# Antibody substitutions at the interface with CopZ

The target is the copper chaperone CopZ from Acidobacteriota: MPLKSLEIVGMSCGHCVKAVTMALQDLPGVDVKDVKVGQALIDADDHVVTTAELTAAIEEAGFTLASVRAA

The starting antibody Fv has a heavy chain (HC) and a light chain (LC), each numbered sequentially: VH: QVQLVQSGAEVKKPGSSVKVSCKASGGTFSTRDYHWVRQAPGQGLEWIGRIYFLRGIANYNQKFKGRATITADKSTSTAYMELSSLRSEDTAVYYCARYPSGLTGGLAYWGQGTLVTVSS VL: QIQLTQSPSSLSASVGDRVTITCSASSSVDFLYWYQQKPGKAPKAWIYYGDSLVSGVPSRFSGSGSGTDYTLTISSLQPEDFATYYCQQRKRGLSTFGGGTKVEIK

Folding the sequences together gives this model.
Amino acid sequence: MPLKSLEIVGMSCGHCVKAVTMALQDLPGVDVKDVKVGQALIDADDHVVTTAELTAAIEEAGFTLASVRAA
Amino acid sequence: QVQLVQSGAEVKKPGSSVKVSCKASGGTFSTRDYHWVRQAPGQGLEWIGRIYFLRGIANYNQKFKGRATITADKSTSTAYMELSSLRSEDTAVYYCARYPSGLTGGLAYWGQGTLVTVSS
Amino acid sequence: QIQLTQSPSSLSASVGDRVTITCSASSSVDFLYWYQQKPGKAPKAWIYYGDSLVSGVPSRFSGSGSGTDYTLTISSLQPEDFATYYCQQRKRGLSTFGGGTKVEIK
């Protein structure tokens, strides 16, 4: 079960939540479970999605991925 | 600061194919999805599909599945859309477009459009 | 695929009128956008996330709605608002546009 918790730095508002949701939702192999300020909870298949891709998606949304942890 | 420059107008016969290019400059290319939208004369906007450039994975409007192929070339920062088995109703302006940084504001960057005319 | 139905398809109104355009989705959408398009030009992003104005859009424009039903409102129509307005949805990398609403000034 590849449930992951993402710690995200630089988020401050509700639009930030929508931007992160959109960026993660558009990644193939990612199922977004919840997004709130500073944190995202996702199902991601390690064979499909790398930490580098998650980092790039969060940067595309305008923020910084601080960590990825198994949830 | 992102600019999208498309290939020139084309005149095609029914049954043939067309491949439209969209070269991006002035921004980060490799981490963005690029969208293709068309508009027939006097008609509305129609989404064709998009490519998630980093993975080369495309998603399509079901109407175009089997006829449209969207690809990208990272070395030239260029996205492509190919439409096969052309019919007269495929006559339209074809646009490439993308979202701004931070993913706010909708599709903010549009190419100049490529007129494809399909005529017998 | 999610279909978007805009209503009305066209309208004529006077300067100063309140104008409301609707966009109804066949099922719930994740992100809804509005675009303004004038003849011969590419569309311009106008409203994002259902209710947020793109930078530079006049405050007489507003958006509202959730789920399947969305509206764009012009509180006091101006001559420069003559255009066609499109809604667009985005869900899991897939998108659709509404059929458009042409706004004509009387």
């Amino acid at each position: 079960m590849p449930l992951k918790s993402l710690e995200i730095v630089g988020m401050s508002c509700g639009h930030c939540v929508k931007a992160v949701t959109m960026a993660l939702q558009d990644l193939p192999g990612v199922d977004v479970k919840d997004v709130k300020v500073g944190q995202a909870l996702i199902d991601a298949d390690d064979h499909v999605v790398t930490t580098a891709e998650l980092t790039a998606a969060i940067e595309e949304a305008g923020f910084t991925l601080a960590s990825v942890r198994a949830a | 600061q992102v600019q999208l420059v498309q290939s020139g107008a084309e005149v095609k016969k029914p049954g043939s194919s067309v491949k439209v290019s969209c070269k991006a400059s002035g921004g980060t290319f490799s981490t963005r999805d690029y969208h293709w939208v068309r508009q027939a004369p006097g008609q509305g906007l129609e989404w064709i599909g998009r490519i998630y450039f980093l993975r080369g994975i495309a998603n399509y409007n079901q109407k175009f599945k089997g006829r449209a192929t969207i690809t990208a070339d990272k070395s030239t920062s260029t996205a492509y859309m190919e439409l096969s088995s052309l019919r007269s109703e495929d006559t339209a302006v074809y646009y490439c477009a993308r979202y701004p940084s931070g993913l706010t504001g909708g599709l903010a960057y549009w190419g100049q459009g490529t007129l494809v005319t399909v005529s017998s | 695929q999610i279909q978007l139905t805009q209503s009305p398809s066209s309208l004529s109104a006077s300067v100063g009128d309140r104008v409301t355009i609707t966009c109804s989705a066949s099922s719930s959408v994740d992100f809804l956008y509005w675009y303004q398009q004038k003849p011969g030009k590419a569309p311009k992003a106008w409203i994002y996330y259902g209710d947020s104005l793109v930078s530079g859009v006049p405050s007489r424009f507003s958006g509202s709605g959730s789920g399947t039903d969305y509206t764009l409102t012009i509180s006091s129509l101006q001559p420069e608002d003559f255009a066609t307005y499109y809604c667009q949805q985005r869900k899991r990398g897939l998108s659709t546009f509404g059929g458009g609403t042409k706004v004509e000034i009387k």

Every structure and every change in binding here comes from computation, not measurement.

Round 1. We begin with HC Y34I and HC F53P, and predicted binding is stronger. Neither position holds a steady target contact, before or after. Nearby, HC Tyr52 gains packing and a hydrogen bond with target Glu53, while HC Arg55 and Tyr99 lose contacts with target Val48 and Met22, respectively. The effect may come through loop shape, though we cannot credit either substitution alone. Both enter the working design.

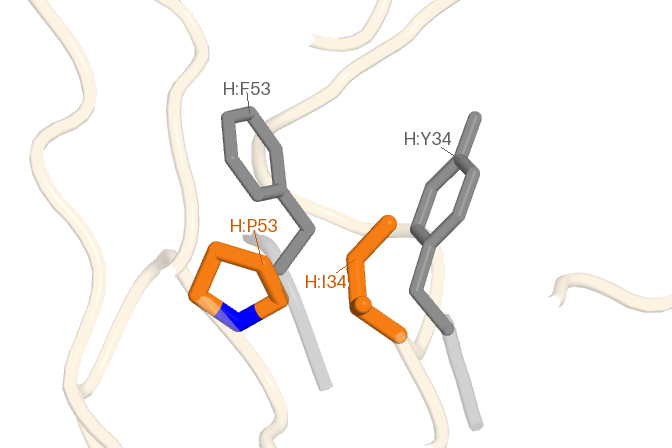
HC Y34I and F53P, with old side chains gray and new ones orange; target residues, blue in other close-ups, are too distant to appear. Each close-up shows one of several predicted models, with close polar atoms joined by dashes; a bond that most other predictions lack is treated as absent in the text.

Round 2. With HC L107F, computed binding goes up. Neither side chain steadily touches CopZ, but HC Leu103, in the same CDR-H3 loop, now reaches target Ala19. Perhaps the larger ring supports that loop. We keep it.

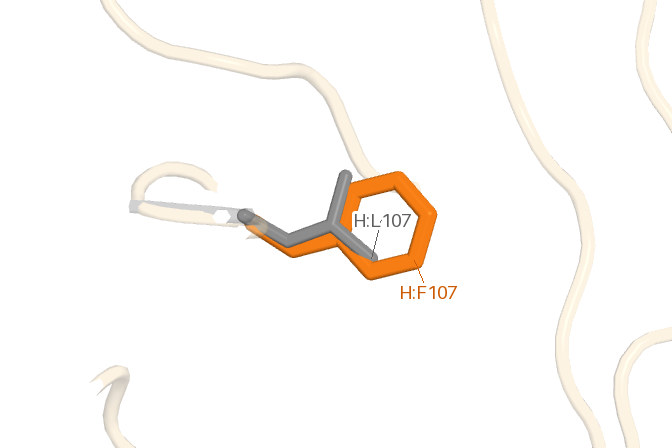
HC L107F, with no target residue near enough to draw.

Round 3. HC S101Y with LC R92S ranks about the same. The tyrosine rests against target Glu60, which serine only grazed, but the LC arginine's salt bridge to target Asp31 goes, as does the Ala19 contact just gained. Gains and losses may cancel, and we keep neither substitution.

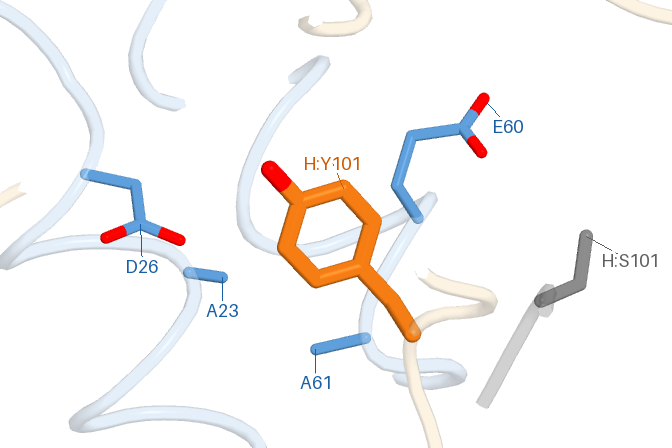
HC S101Y near target Ala23, Asp26, Glu60 and Ala61, with the old binder overlaid on the new pose.

Round 4. Next is LC R90H, and the modelled interaction gets stronger. Arginine lies against target Met22 and forms a salt bridge with target Asp26. Histidine keeps the Met22 contact, and both packs against Asp26 and hydrogen-bonds to it. LC Arg92 also engages target Gln25, and LC Tyr48 meets target His15. A compact polar ring seems to fit here better than a long charged chain. It joins the working design.

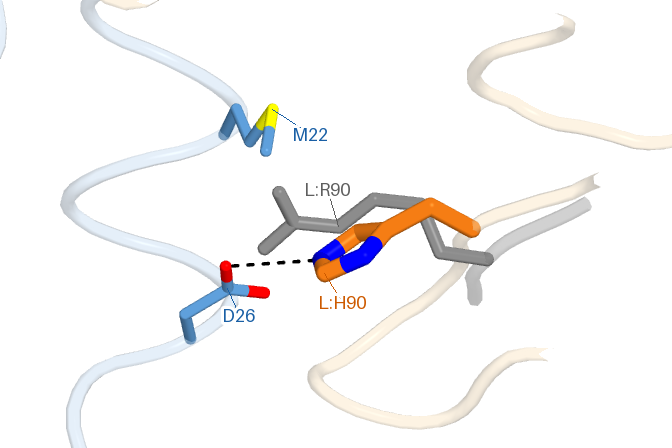
LC R90H beside target Met22 and Asp26.

Round 5. HC Y52D is a poorer predicted binder. Tyrosine covers target Leu27, Pro28 and Glu53 and hydrogen-bonds to the glutamate, whereas aspartate holds no steady contact. It is probably too short for this patch, and its charge is ill suited to an acidic neighbour. Tyrosine stays.

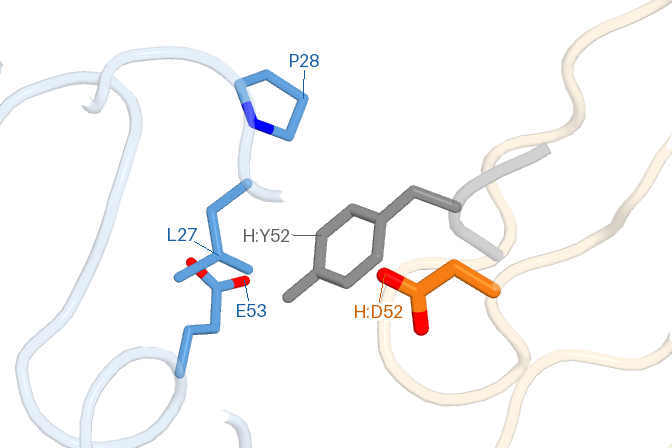
HC Y52D with target Leu27, Pro28 and Glu53.

Round 6. LC R92H leaves predicted binding essentially unchanged. Both residues pack against target Gln25 and hydrogen-bond to it through their backbone, which may explain why the exchange matters so little. We retain arginine.

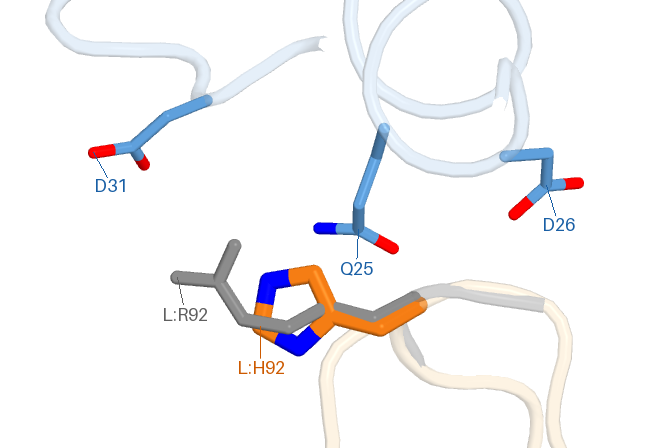
LC R92H near target Gln25, Asp26 and Asp31.

Round 7. For LC G93Y, the ranking holds level. The backbone hydrogen bond to target Asp26 survives, and the ring adds packing there. However, LC Asp30 and Arg92 lose their hydrogen bonds to target Gln25, possibly offsetting the gain. Glycine remains.

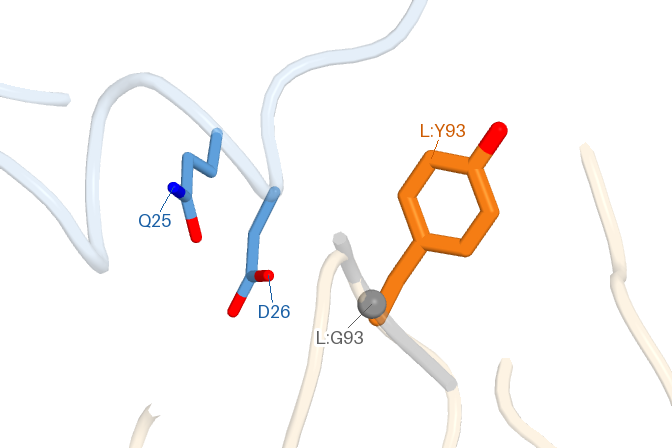
LC G93Y beside target Gln25 and Asp26.

Round 8. LC F31M makes little difference to computed binding. Phenylalanine spans Lys18, Thr21 and Met22 on a target helix, while methionine reaches only Lys18 and Met22. The same hydrogen bonds to target Gln25 disappear, but HC Leu103 picks up target Ala61. The ring appears dispensable, though we leave it in place.

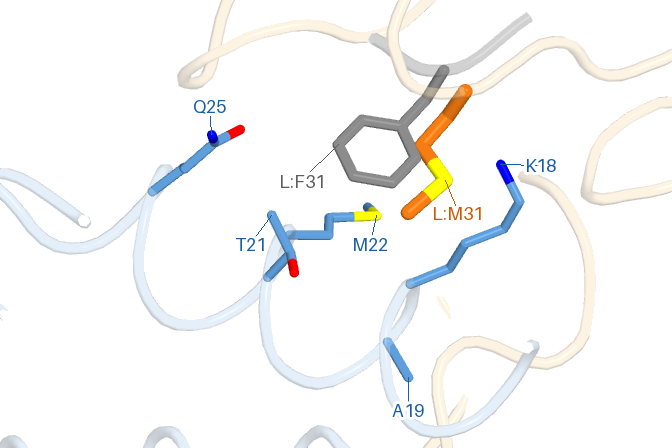
LC F31M with target Lys18, Ala19, Thr21, Met22 and Gln25.

Round 9. HC R50N ranks on a par with the working design. Arginine hydrogen-bonds to the backbone of target Asp26, and the shorter asparagine makes no lasting contact. That bond seems to contribute little overall. The substitution is not adopted.

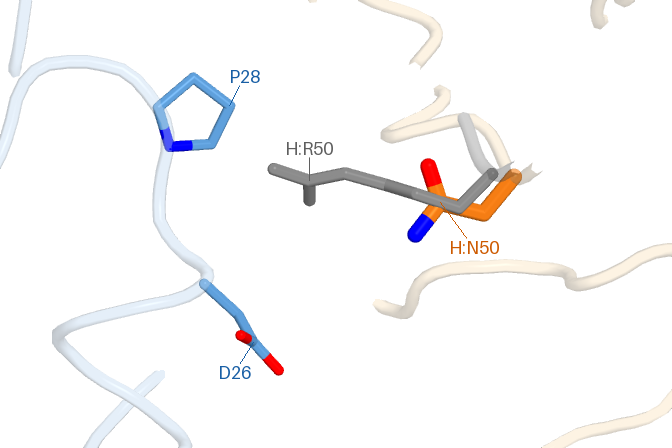
HC R50N near target Asp26 and Pro28.

Round 10. Pairing LC Y49W with LC S52Y gives a comparable predicted binder. Tryptophan keeps the packing on target His15 and Lys18 and adds target Ala19, which HC Leu103 gives up. At LC position 52, a hydrogen bond to His15 becomes a packing contact. The extra bulk seems mostly to trade contacts, and neither substitution goes forward.

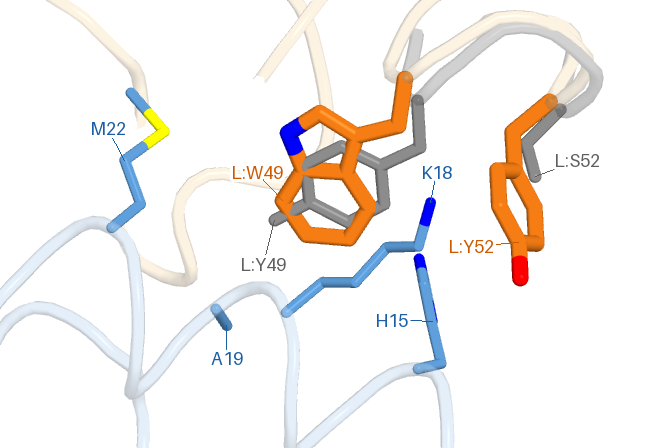
LC Y49W and S52Y with target His15, Lys18, Ala19 and Met22.

Round 11. With LC F31I, the modelled interaction is about as strong as before. Isoleucine keeps target Lys18 but lets go of Thr21 and Met22. Meanwhile LC Asp30 turns from target Gln25 to form a salt bridge and a backbone hydrogen bond with Lys18, which may compensate. We stay with phenylalanine.

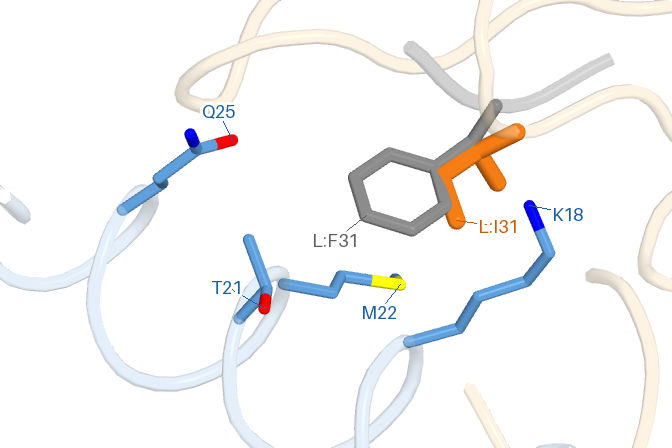
LC F31I beside target Lys18, Thr21, Met22 and Gln25.

Round 12. HC R55L ranks far worse. Arginine packs against target Pro28, hydrogen-bonds to its backbone and forms a salt bridge with target Glu53. Leucine touches both residues but can make neither polar interaction. HC Tyr52 also loses its hold on Glu53, and HC Leu103 leaves target Glu60. The arginine's charge and hydrogen bonding likely anchor this region, and it stays.

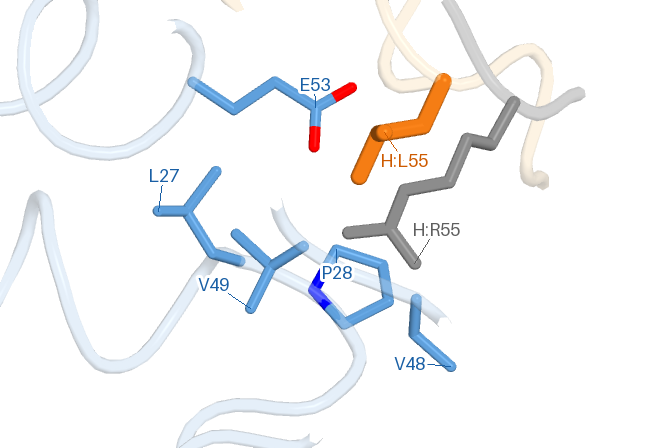
HC R55L with target Leu27, Pro28, Val48, Val49 and Glu53.

Round 13. After HC L103F, computed binding hardly moves. Leucine sits across target Ala19, Met22, Ala23 and Glu60. Phenylalanine covers these and target Ala61 too, so this largely nonpolar patch apparently accepts a bigger hydrophobic group without rewarding it. Leucine is retained.

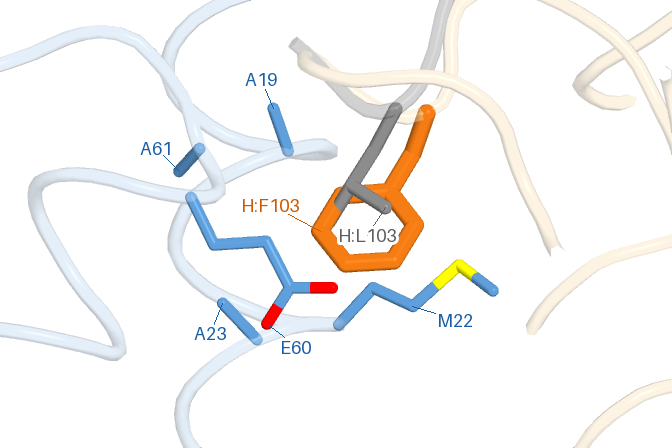
HC L103F among target Ala19, Met22, Ala23, Glu60 and Ala61.

Round 14. LC K91Y also ranks about the same. Lysine and tyrosine each only brush target Gln25, suggesting a peripheral position. Some surrounding contacts shift, to no net effect, and the working design is unchanged.

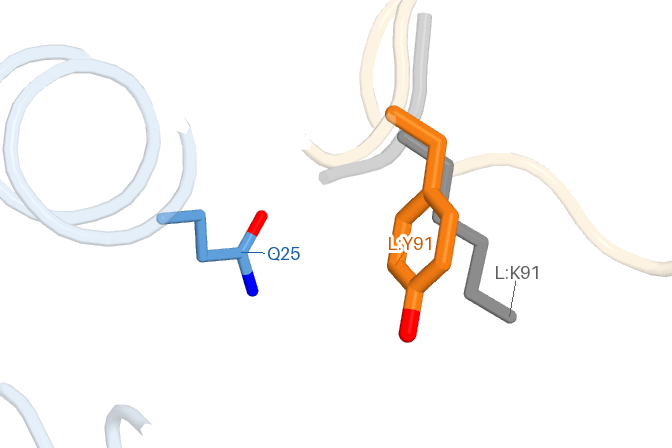
LC K91Y near target Gln25.

Round 15. When HC G106L accompanies LC K91S, predicted binding is weaker. HC position 106 has no steady target contact either way, and serine loses only a faint touch on target Gln25. Yet CDR-H3 contacts rearrange: HC Tyr99 and Leu103 leave target Met22, and HC Thr104 moves onto it. Replacing glycine may distort the loop, but this pair cannot establish that. Both are dropped.

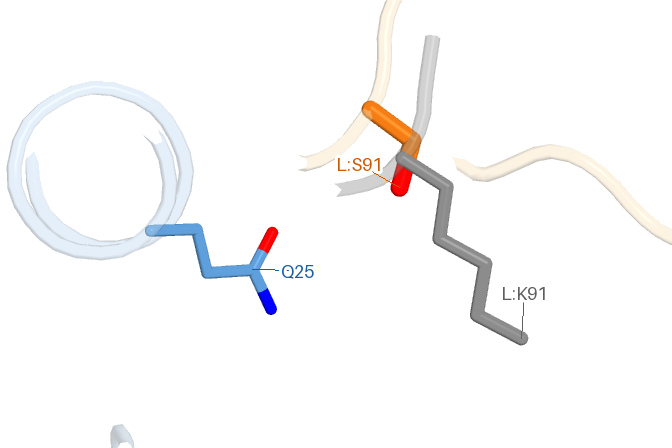
LC K91S near target Gln25.

Round 16. HC L103V with LC Y49R is a far poorer predicted binder. The leucine had covered the patch around target Ala19 and Met22, and the tyrosine target His15 and Lys18. The variant cannot be placed reliably, so there are no new contacts to explain the result. Valine may be too short, or arginine repelled by Lys18. We take neither.

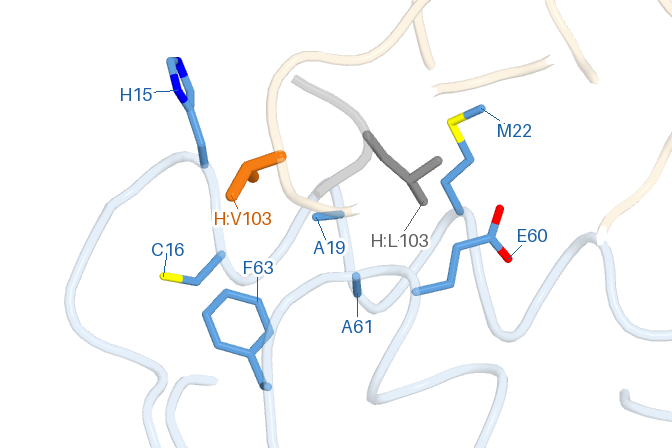
HC L103V overlaid on the earlier design's pose, with target residues including Ala19, Met22, Glu60 and Ala61.

Round 17. With HC Y99N and LC Y49D, computed binding goes down sharply. Aspartate keeps the packing on target His15 and Lys18, even adding a hydrogen bond and a salt bridge. But asparagine scarcely reaches target Met22, where tyrosine packed, and HC Leu103 loses target Ala19, Met22 and Ala23. Lost hydrophobic packing plausibly outweighs the polar gains, although neither substitution is tested alone. Both are set aside.

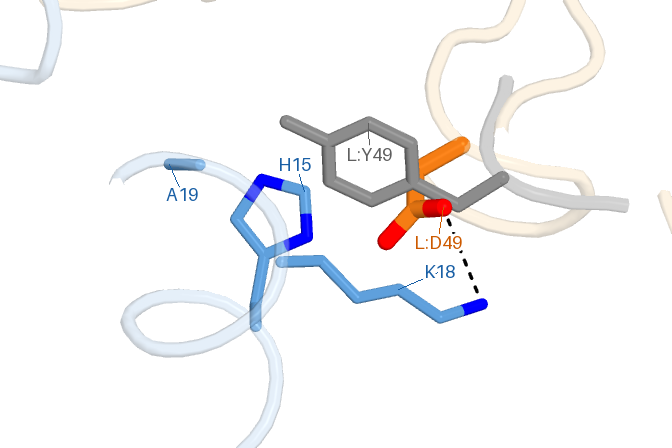
LC Y49D beside target His15, Lys18 and Ala19.

Round 18. LC R92K brings no appreciable change in predicted binding. Like arginine and histidine, lysine packs against target Gln25 and bonds to it through the backbone, again suggesting a tolerant position. Arginine stays.

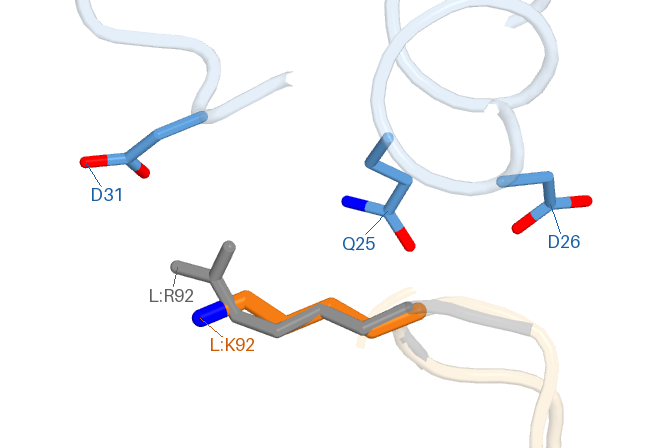
LC R92K near target Gln25, Asp26 and Asp31.

The best design overall is that of round 4, carrying HC Y34I, F53P and L107F with LC R90H. It ranks far better than the start, and its interface is predicted with confidence.

Its sequence is: VH: QVQLVQSGAEVKKPGSSVKVSCKASGGTFSTRDIHWVRQAPGQGLEWIGRIYPLRGIANYNQKFKGRATITADKSTSTAYMELSSLRSEDTAVYYCARYPSGLTGGFAYWGQGTLVTVSS VL: QIQLTQSPSSLSASVGDRVTITCSASSSVDFLYWYQQKPGKAPKAWIYYGDSLVSGVPSRFSGSGSGTDYTLTISSLQPEDFATYYCQQHKRGLSTFGGGTKVEIK

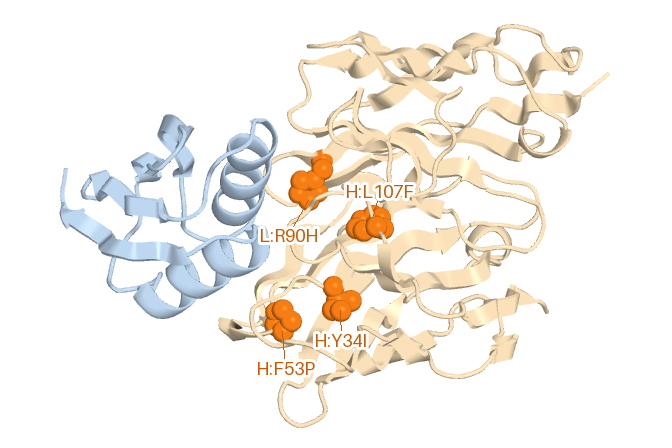
The whole final complex, with the target pale blue, the binder pale orange and side chains that differ from the start as orange spheres.

So what does CopZ want from a binder? Around target Pro28 and Glu53, the predictions favor an aromatic hydrogen-bond donor, HC Tyr52, beside a long cation, HC Arg55. Over target Ala19, Met22 and Ala23, they favor leucine or phenylalanine at HC 103, probably helped by HC Tyr99. At target Met22 and Asp26, they prefer histidine to arginine at LC 90, and an aromatic at LC 49 suits target His15 and Lys18. Behind the interface, they favor HC Phe107 and the pairing of HC Ile34 with Pro53.

LC 31, LC 92, LC 93 and HC 50 tolerate the replacements tried, and extra contacts alone do not ensure stronger predicted binding. The predictions argue against a short acid at HC 52, a nonpolar residue at HC 55, and combinations that pull HC Tyr99 and Leu103 away from target Met22.